Nanobody designs against a DUF3224 domain-containing protein

The target is a DUF3224 domain-containing protein from Pseudomonadota.

Target sequence: MKYNIQVGSHAAQVDIAMDGKGGFTGVISHTEFGDGQITEGKQDGENLTGSVVLDGHTADFKATISGASISGRVSLNWLMGQDFTGLQAA

Starting nanobody, numbered sequentially along the chain: QVQLVESGGGLVQAEGSLRLSCLVSGDFLNAFALGWYRQAPGKQREFVARIRLVSPPEYADSVRGRFTISKDNSKKTLYLQMGSLQPEDTAVYYCRLVVFNDYWGQGTQVTVSS

Modelled complex:
Amino acid sequence: MKYNIQVGSHAAQVDIAMDGKGGFTGVISHTEFGDGQITEGKQDGENLTGSVVLDGHTADFKATISGASISGRVSLNWLMGQDFTGLQAA
Amino acid sequence: QVQLVESGGGLVQAEGSLRLSCLVSGDFLNAFALGWYRQAPGKQREFVARIRLVSPPEYADSVRGRFTISKDNSKKTLYLQMGSLQPEDTAVYYCRLVVFNDYWGQGTQVTVSS
Repeated sequence: MKYNIQVGSHAAQVDIAMDGKGGFTGVISHTEFGDGQITEGKQDGENLTGSVVLDGHTADFKATISGASISGRVSLNWLMGQDFTGLQAA
Repeated sequence: QVQLVESGGGLVQAEGSLRLSCLVSGDFLNAFALGWYRQAPGKQREFVARIRLVSPPEYADSVRGRFTISKDNSKKTLYLQMGSLQPEDTAVYYCRLVVFNDYWGQGTQVTVSS
């Protein structure tokens, strides 16, 4: 499943692969920052959690899928985070 | 709140050198990228150099080998060492900090005379 997401002022593409057993992995692609990896992906119904690693930075996220939409929040720590939204790509 | 203040611009003769500084308040250590951009009169703002955490510094082709980007974490300062300056390098230079949003300084003028 691919999503086009907006995080603050930056757009990225996310390619998520569900394992069918409540886990997932993924790749985040950004034209300026390159590729990041989704690790420790867990799915509970429409709710997703996990971590992103990009260029040595690590962030945690929570997301909700609703139809073709995804929304959530990515956090570097308890003080710094950003809401994001996205739509499923073709 | 994030604020960026550039300094170190000025007038310099061709083949000269200049060092720009960008003092950052807030978010410096959490930045995904820190960089320099420039805008010459009548042109769009263009990328000059970028520094990230793990990846090596990246440079525009027009400045590669002449400019060096660096930072000092203890001073929360981004630098651009500019050498072998040419009149084509004349522009307002902006620093940029990226976390989830882009933050820009007000710019510092660099003028290279022949």

All structures and effects on binding here are a model's predictions, presumably reasonable but never measured.

The first mutant, F32L in CDR1, is predicted to be harmless, ranking about level with the starting design. The nanobody's Phe32 rests against the target's His57 and Leu76, while the smaller leucine reaches only His57. The ring's contact with Leu76 therefore seems dispensable. The starting design remains the baseline, the best design so far, on which each new mutant is built.

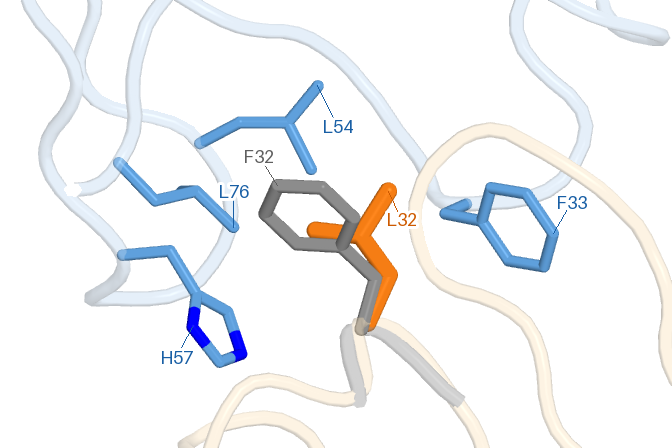
F32L beside target Phe33, Leu54, His57 and Leu76, with the old side chain gray, the new one orange and the target's residues blue. Dashes in these pictures mark polar contacts in a single prediction; the description keeps to bonds found in a majority of the models.

N30R+F100Y ranks far lower. In the baseline, Asn30 of CDR1 lies against target Met80. Phe100 of CDR3 sits among target Val7, Val74, Leu76, Gly81 and Gln82, and forms a backbone-to-backbone hydrogen bond with Ser9. The mutant cannot be placed reliably on the target, so its contacts are unknown. A long, charged arginine or an added hydroxyl could each suit these largely nonpolar surroundings poorly.

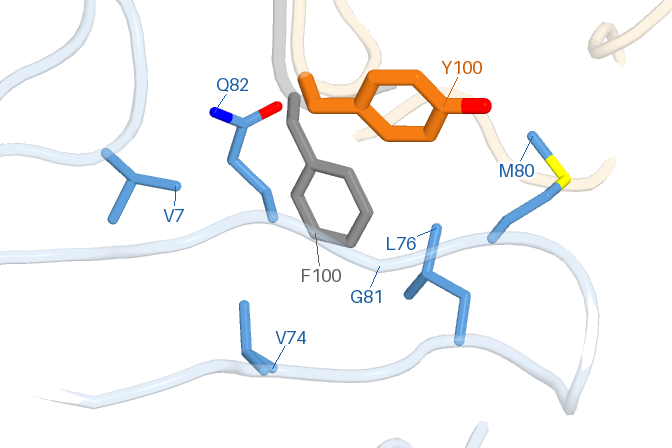
F100Y with target Val7, Val74, Leu76, Met80, Gly81 and Gln82.

S55F+F100Y is expected to reduce affinity sharply, and again no trustworthy binding arrangement emerges. Ser55 in CDR2 normally hydrogen-bonds to target Asp55 through both backbone and side chain, and phenylalanine cannot supply the side-chain bond. Suspicion also falls on Tyr100, which both poorly ranked mutants share, though neither tests it alone.

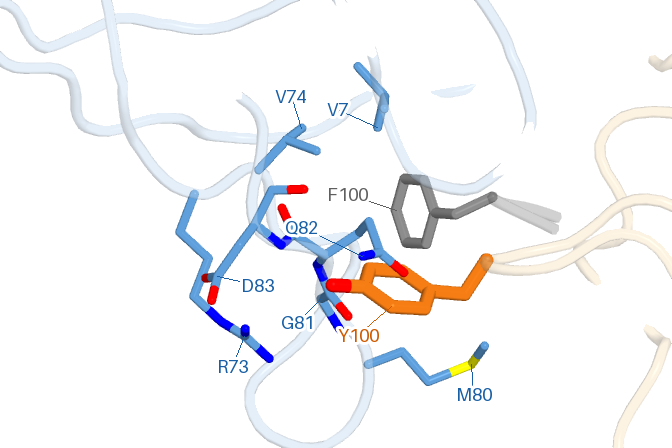
F100Y, laid onto the earlier design's pose, with target Val7, Arg73, Val74, Met80, Gly81, Gln82 and Asp83.

D27F+R52M+L53K ranks higher and becomes the baseline. In CDR1, Phe27 takes over the aspartate's contact with target Met80, offering a nonpolar partner in place of a charge. In CDR2, Arg52 had hydrogen-bonded to the backbone of target Phe33; Met52 instead nestles against that residue and still touches Asp55. Lys53 keeps the leucine's backbone bond to target Asp55 and its contacts with Gly56 and His57, and adds a hydrogen bond to the Gly56 backbone. Each replacement makes chemical sense, but the credit belongs to the set.

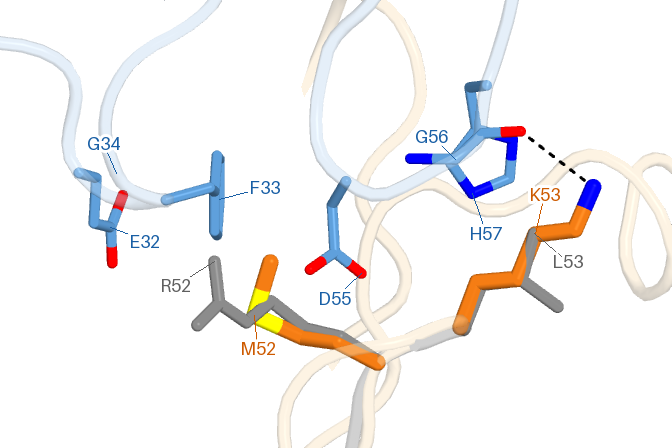
L53K and R52M with target Glu32, Phe33, Gly34, Asp55, Gly56 and His57.

E58V, in CDR2, is predicted to be helpful and is carried forward. Neither glutamate nor valine makes lasting contact with the target here, although the nanobody's Arg50 gains close packing against target Glu32. Removing a negative charge may ease the approach to a surface bearing Glu32 and Asp55, or the strand-favoring valine may steady the nanobody. The contacts do not settle the reason.

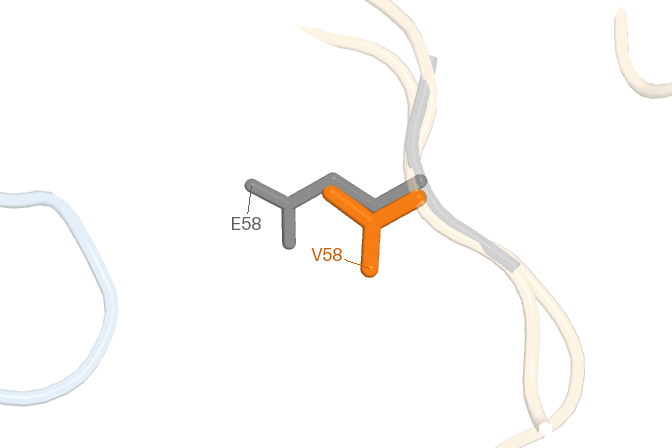
E58V, with no target residue close enough to be drawn.

With F27M+V54L+R96S, the design ranks lower. Met27 still touches target Met80, and Leu54 in CDR2 keeps the valine's contacts with target Asp55 while also reaching Gly56. The conspicuous change is in CDR3, where the short, neutral Ser96 cannot reproduce the salt bridge from Arg96 to target Glu32. The nanobody's Arg50 loses its own bridge and packing there too. Losing both charge pairs is the likeliest cause, although the replacements are not separated.

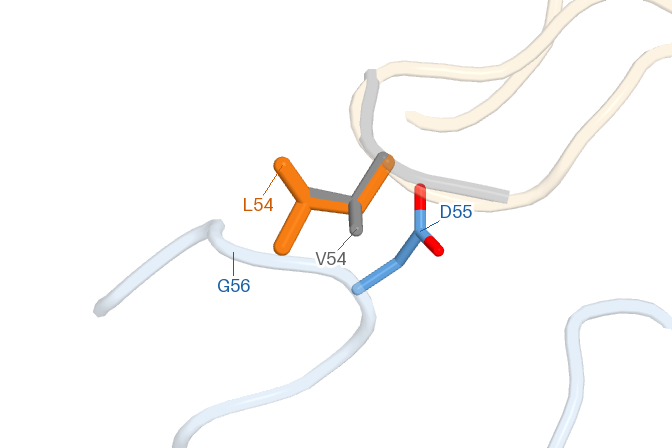
V54L with target Asp55 and Gly56.

R50Y on its own is expected to reduce affinity. Arg50 in CDR2 does two jobs, lying against target Glu32 and Phe33 and pairing its positive charge with Glu32. Tyrosine retains only the Phe33 contact. An aromatic neighbor for Phe33 apparently does not make up for losing the hold on the glutamate.

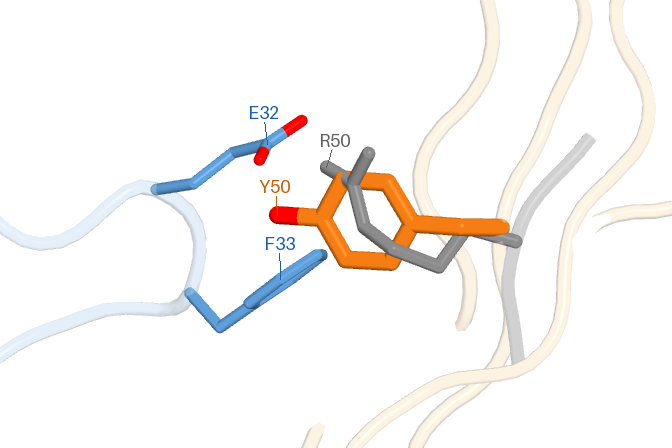
R50Y with target Glu32 and Phe33.

The CDR3 replacement N101I is predicted to be harmful. Asn101 hydrogen-bonds to the backbone of target Ser9 and to Gln82. Isoleucine has no polar side-chain atoms, loses both bonds and merely leans on target Gly8. The nanobody's Arg50 also stops packing against Glu32. This position seems to need hydrogen bonding more than nonpolar bulk.

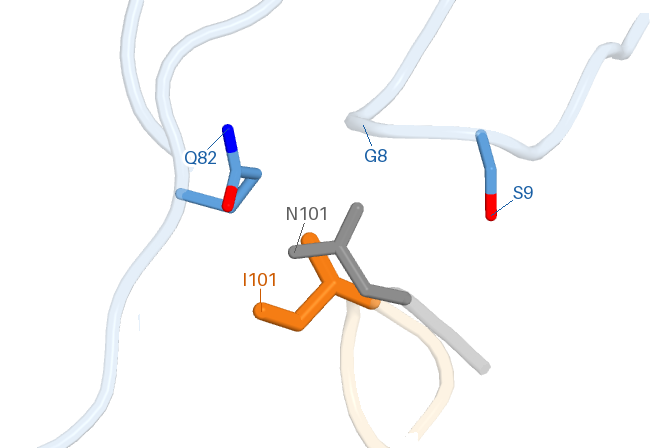
N101I with target Gly8, Ser9 and Gln82.

A31T+M52K+V54T ranks far below the baseline. Thr31 in CDR1 preserves the alanine's backbone bond to target His57, Thr54 adds a hydrogen bond to target Asp55, and the nanobody's Phe32 picks up contact with Leu76. However, where Met52 fitted against target Phe33 and Asp55, Lys52 only grazes them and Glu32. That lost packing is a plausible cause, though either threonine could contribute. An extra hydrogen bond does not guarantee a better design.

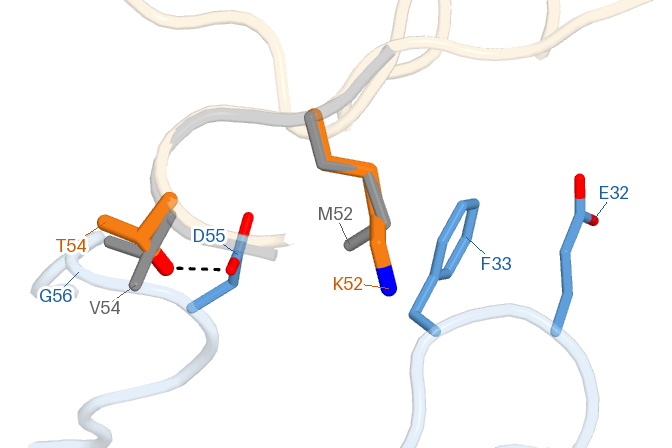
V54T and M52K with target Glu32, Phe33, Asp55 and Gly56.

A large drop in affinity is expected from F27V+F100M. Val27 maintains contact with target Met80. Met100 still reaches target Val74, Leu76 and Gln82, but gives up Val7, Gly81 and the backbone bond to Ser9. A flexible chain probably fills this site less well than a broad, rigid ring, although the smaller residue at 27 may share the blame.

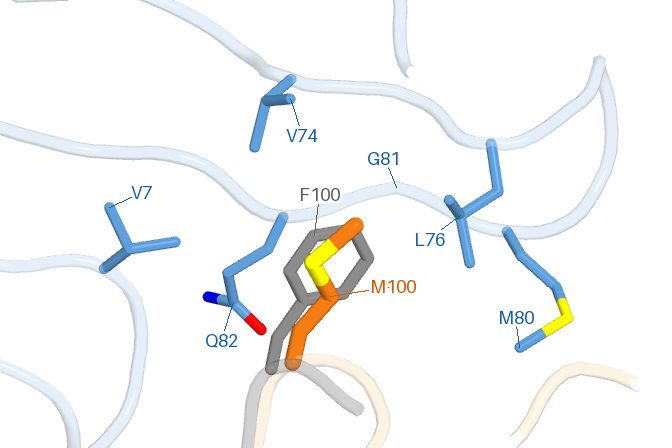
F100M with target Val7, Val74, Leu76, Met80, Gly81 and Gln82.

A33F+K53D+F100Y is predicted to be very harmful. This time Tyr100 keeps the phenylalanine's contacts, also touches target Met80, and hydrogen-bonds to the backbones of Leu76 and Met80. Asp53 trades the lysine's Gly56 bond and its packing for a hydrogen bond to target His57, putting negative charge near target Asp55. In CDR1, the ring replacing Ala33 touches target Glu32 as well as target Phe33. The nanobody's framework Tyr37 gains a bond to Glu32, but Arg50 loses its salt bridge and packing there. Crowding at Glu32, charge repulsion and the cost of burying a hydroxyl are all possible causes.

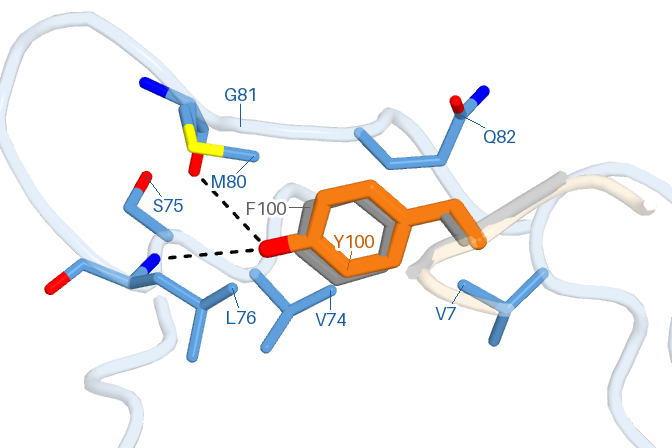
F100Y with target Val7, Val74, Ser75, Leu76, Met80, Gly81 and Gln82.

K53R is predicted to be harmless, with no clear gain, so lysine stays. Arginine reproduces the backbone bond to target Asp55, the hydrogen bond to the Gly56 backbone and the packing on Gly56 and His57. Either long, positively charged side chain appears to serve.

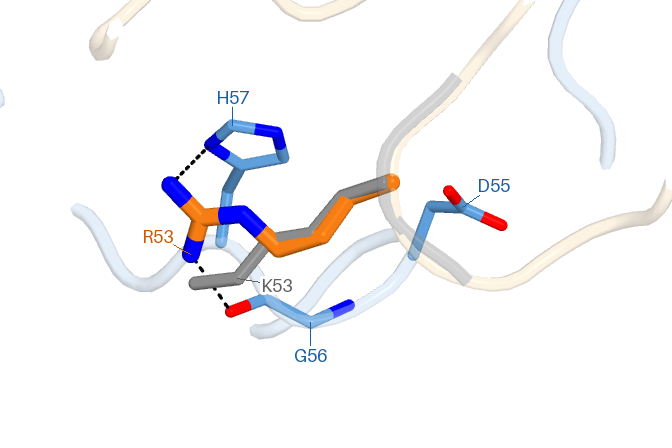
K53R with target Asp55, Gly56 and His57.

V99W, in CDR3, ranks lower. Val99 only brushes target Leu76 and Met80, whereas tryptophan presses against both, and the backbones of nanobody residues 99 and 100 gain bonds to target His10. In exchange, the nanobody's Val98 loses contact with His10 and Asn101 loses its bond to Gln82. At target Glu32, Tyr37 gains a hydrogen bond while Arg50 loses packing. The large ring seems to win its contacts by unsettling its neighbors.

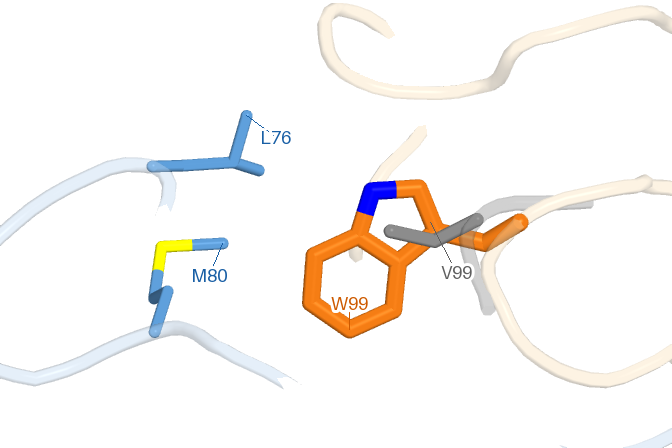
V99W with target Leu76 and Met80.

F27D+M52R, which restores two starting residues, is expected to reduce affinity. Asp27 still touches target Met80. Arg52 recovers its hydrogen bond to the backbone of target Phe33 but lacks the methionine's packing on Phe33 and Asp55, and the nanobody's Asn101 lets go of Gln82. Since Lys53 is retained, this suggests that at least one of the nonpolar residues at 27 and 52 matters in its own right.

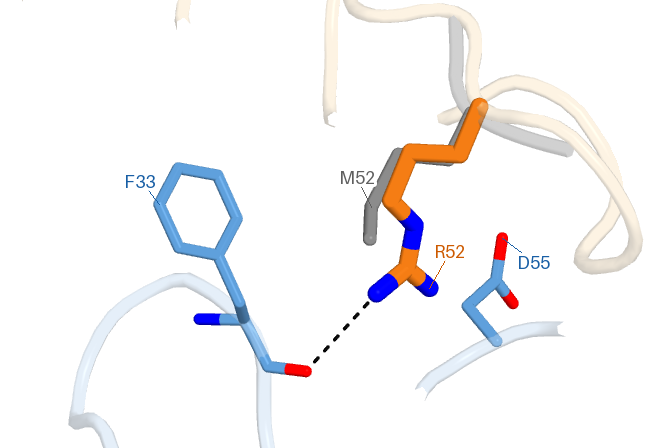
M52R with target Phe33 and Asp55.

F27Y+N30D+S55Q ranks about level with the baseline and is not carried forward. Tyr27 and Asp30 both stay against target Met80. Gln55 preserves the serine's hydrogen bonds to target Asp55, packs against it, and reaches the backbone of target Phe33. These extra contacts bring no net benefit, but the set is tolerated, perhaps because the existing interactions survive.

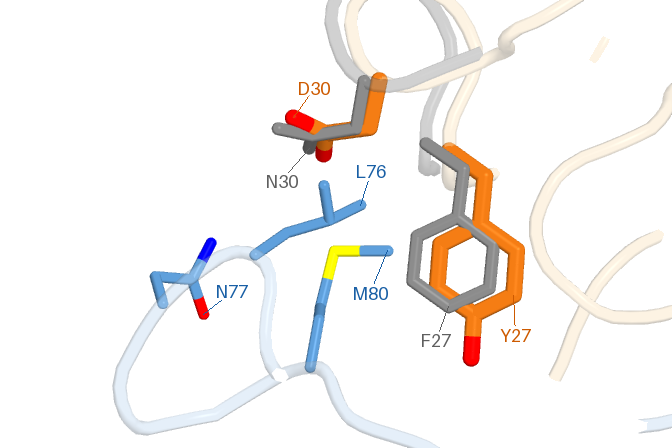
N30D and F27Y with target Leu76, Asn77 and Met80.

For F32W+S55P, the prediction is a much lower affinity. Trp32 touches target His57 just as the phenylalanine does, so its bulk adds no partner. Proline has neither a backbone NH nor a hydroxyl, and position 55 loses both hydrogen bonds to target Asp55. The backbone bond from the nanobody's Ala31 to His57 disappears too. Proline is the more obvious suspect, but tryptophan may also disturb CDR1.

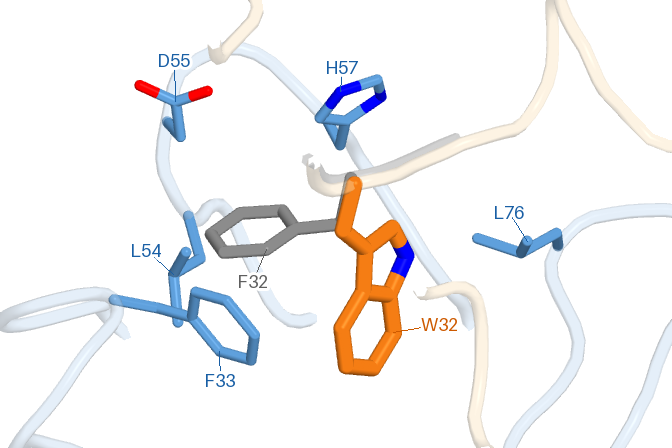
F32W with target Phe33, Leu54, Asp55, His57 and Leu76.

F27M+F32L is expected to enhance affinity and becomes the baseline. Met27 keeps the contact with target Met80. Leu32 lies against target Phe33, whereas the ring it replaces touched His57, and the nanobody's Tyr37 gains a hydrogen bond to target Glu32. The smaller side chains may let CDR1 settle more comfortably. F32L alone made little difference in the starting design, so the gain could come from Met27, from the pair, or from the replacements adopted since.

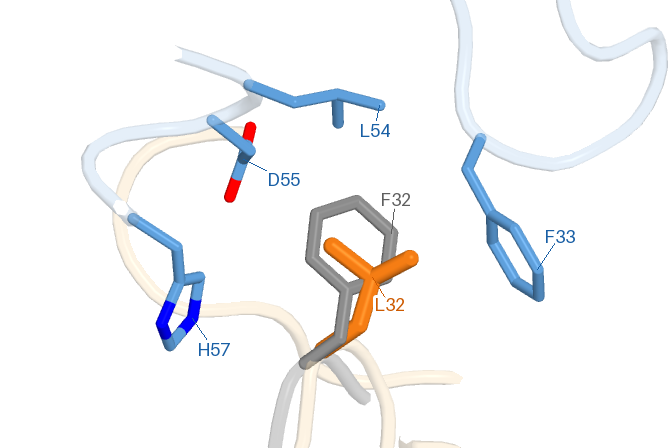
F32L with target Phe33, Leu54, Asp55 and His57.

This is the best design overall. It carries D27M+F32L+R52M+L53K+E58V, ranks far higher than the start, and has a confidently predicted interface.

Final sequence: QVQLVESGGGLVQAEGSLRLSCLVSGMFLNALALGWYRQAPGKQREFVARIMKVSPPVYADSVRGRFTISKDNSKKTLYLQMGSLQPEDTAVYYCRLVVFNDYWGQGTQVTVSS

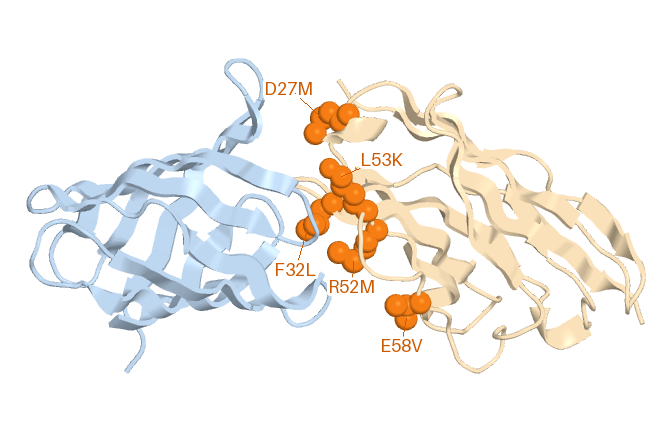
The whole final complex, with the target pale blue, the nanobody pale orange and the side chains that differ from the start as orange spheres.

The predictions favor a binder that meets target Glu32 with positive charge, from Arg50 and Arg96, supported by a hydrogen bond from Tyr37. Next to it, target Phe33 suits modestly sized nonpolar partners: the nanobody's Leu32, Ala33, Met52 and Val98. Along target Asp55, Gly56 and His57, the favored design keeps backbone hydrogen bonds from positions 31 and 53 to 55, with lysine or arginine at 53 and a small polar residue such as serine at 55, where glutamine also appears tolerated.

In CDR3, the predictions favor Phe100 in the site lined by target Val7, Val74 and Leu76, with Asn101 and Asp102 hydrogen-bonding to target Ser9, His10 and Gln82. Target Met80 touches every residue modelled at 27, and the best designs put methionine or phenylalanine there. Away from the interface, valine is preferred to glutamate at 58.

Single replacements argue against tyrosine at 50, tryptophan at 99 and isoleucine at 101. Less certainly, because they appear only in combinations, the predictions also disfavor replacing Arg96 or Phe100, a positive charge at 52, aspartate at 53, a ring at 33, and proline or phenylalanine at 55. Throughout, preserving the existing charge pairs and backbone bonds tends to count for more than adding contacts.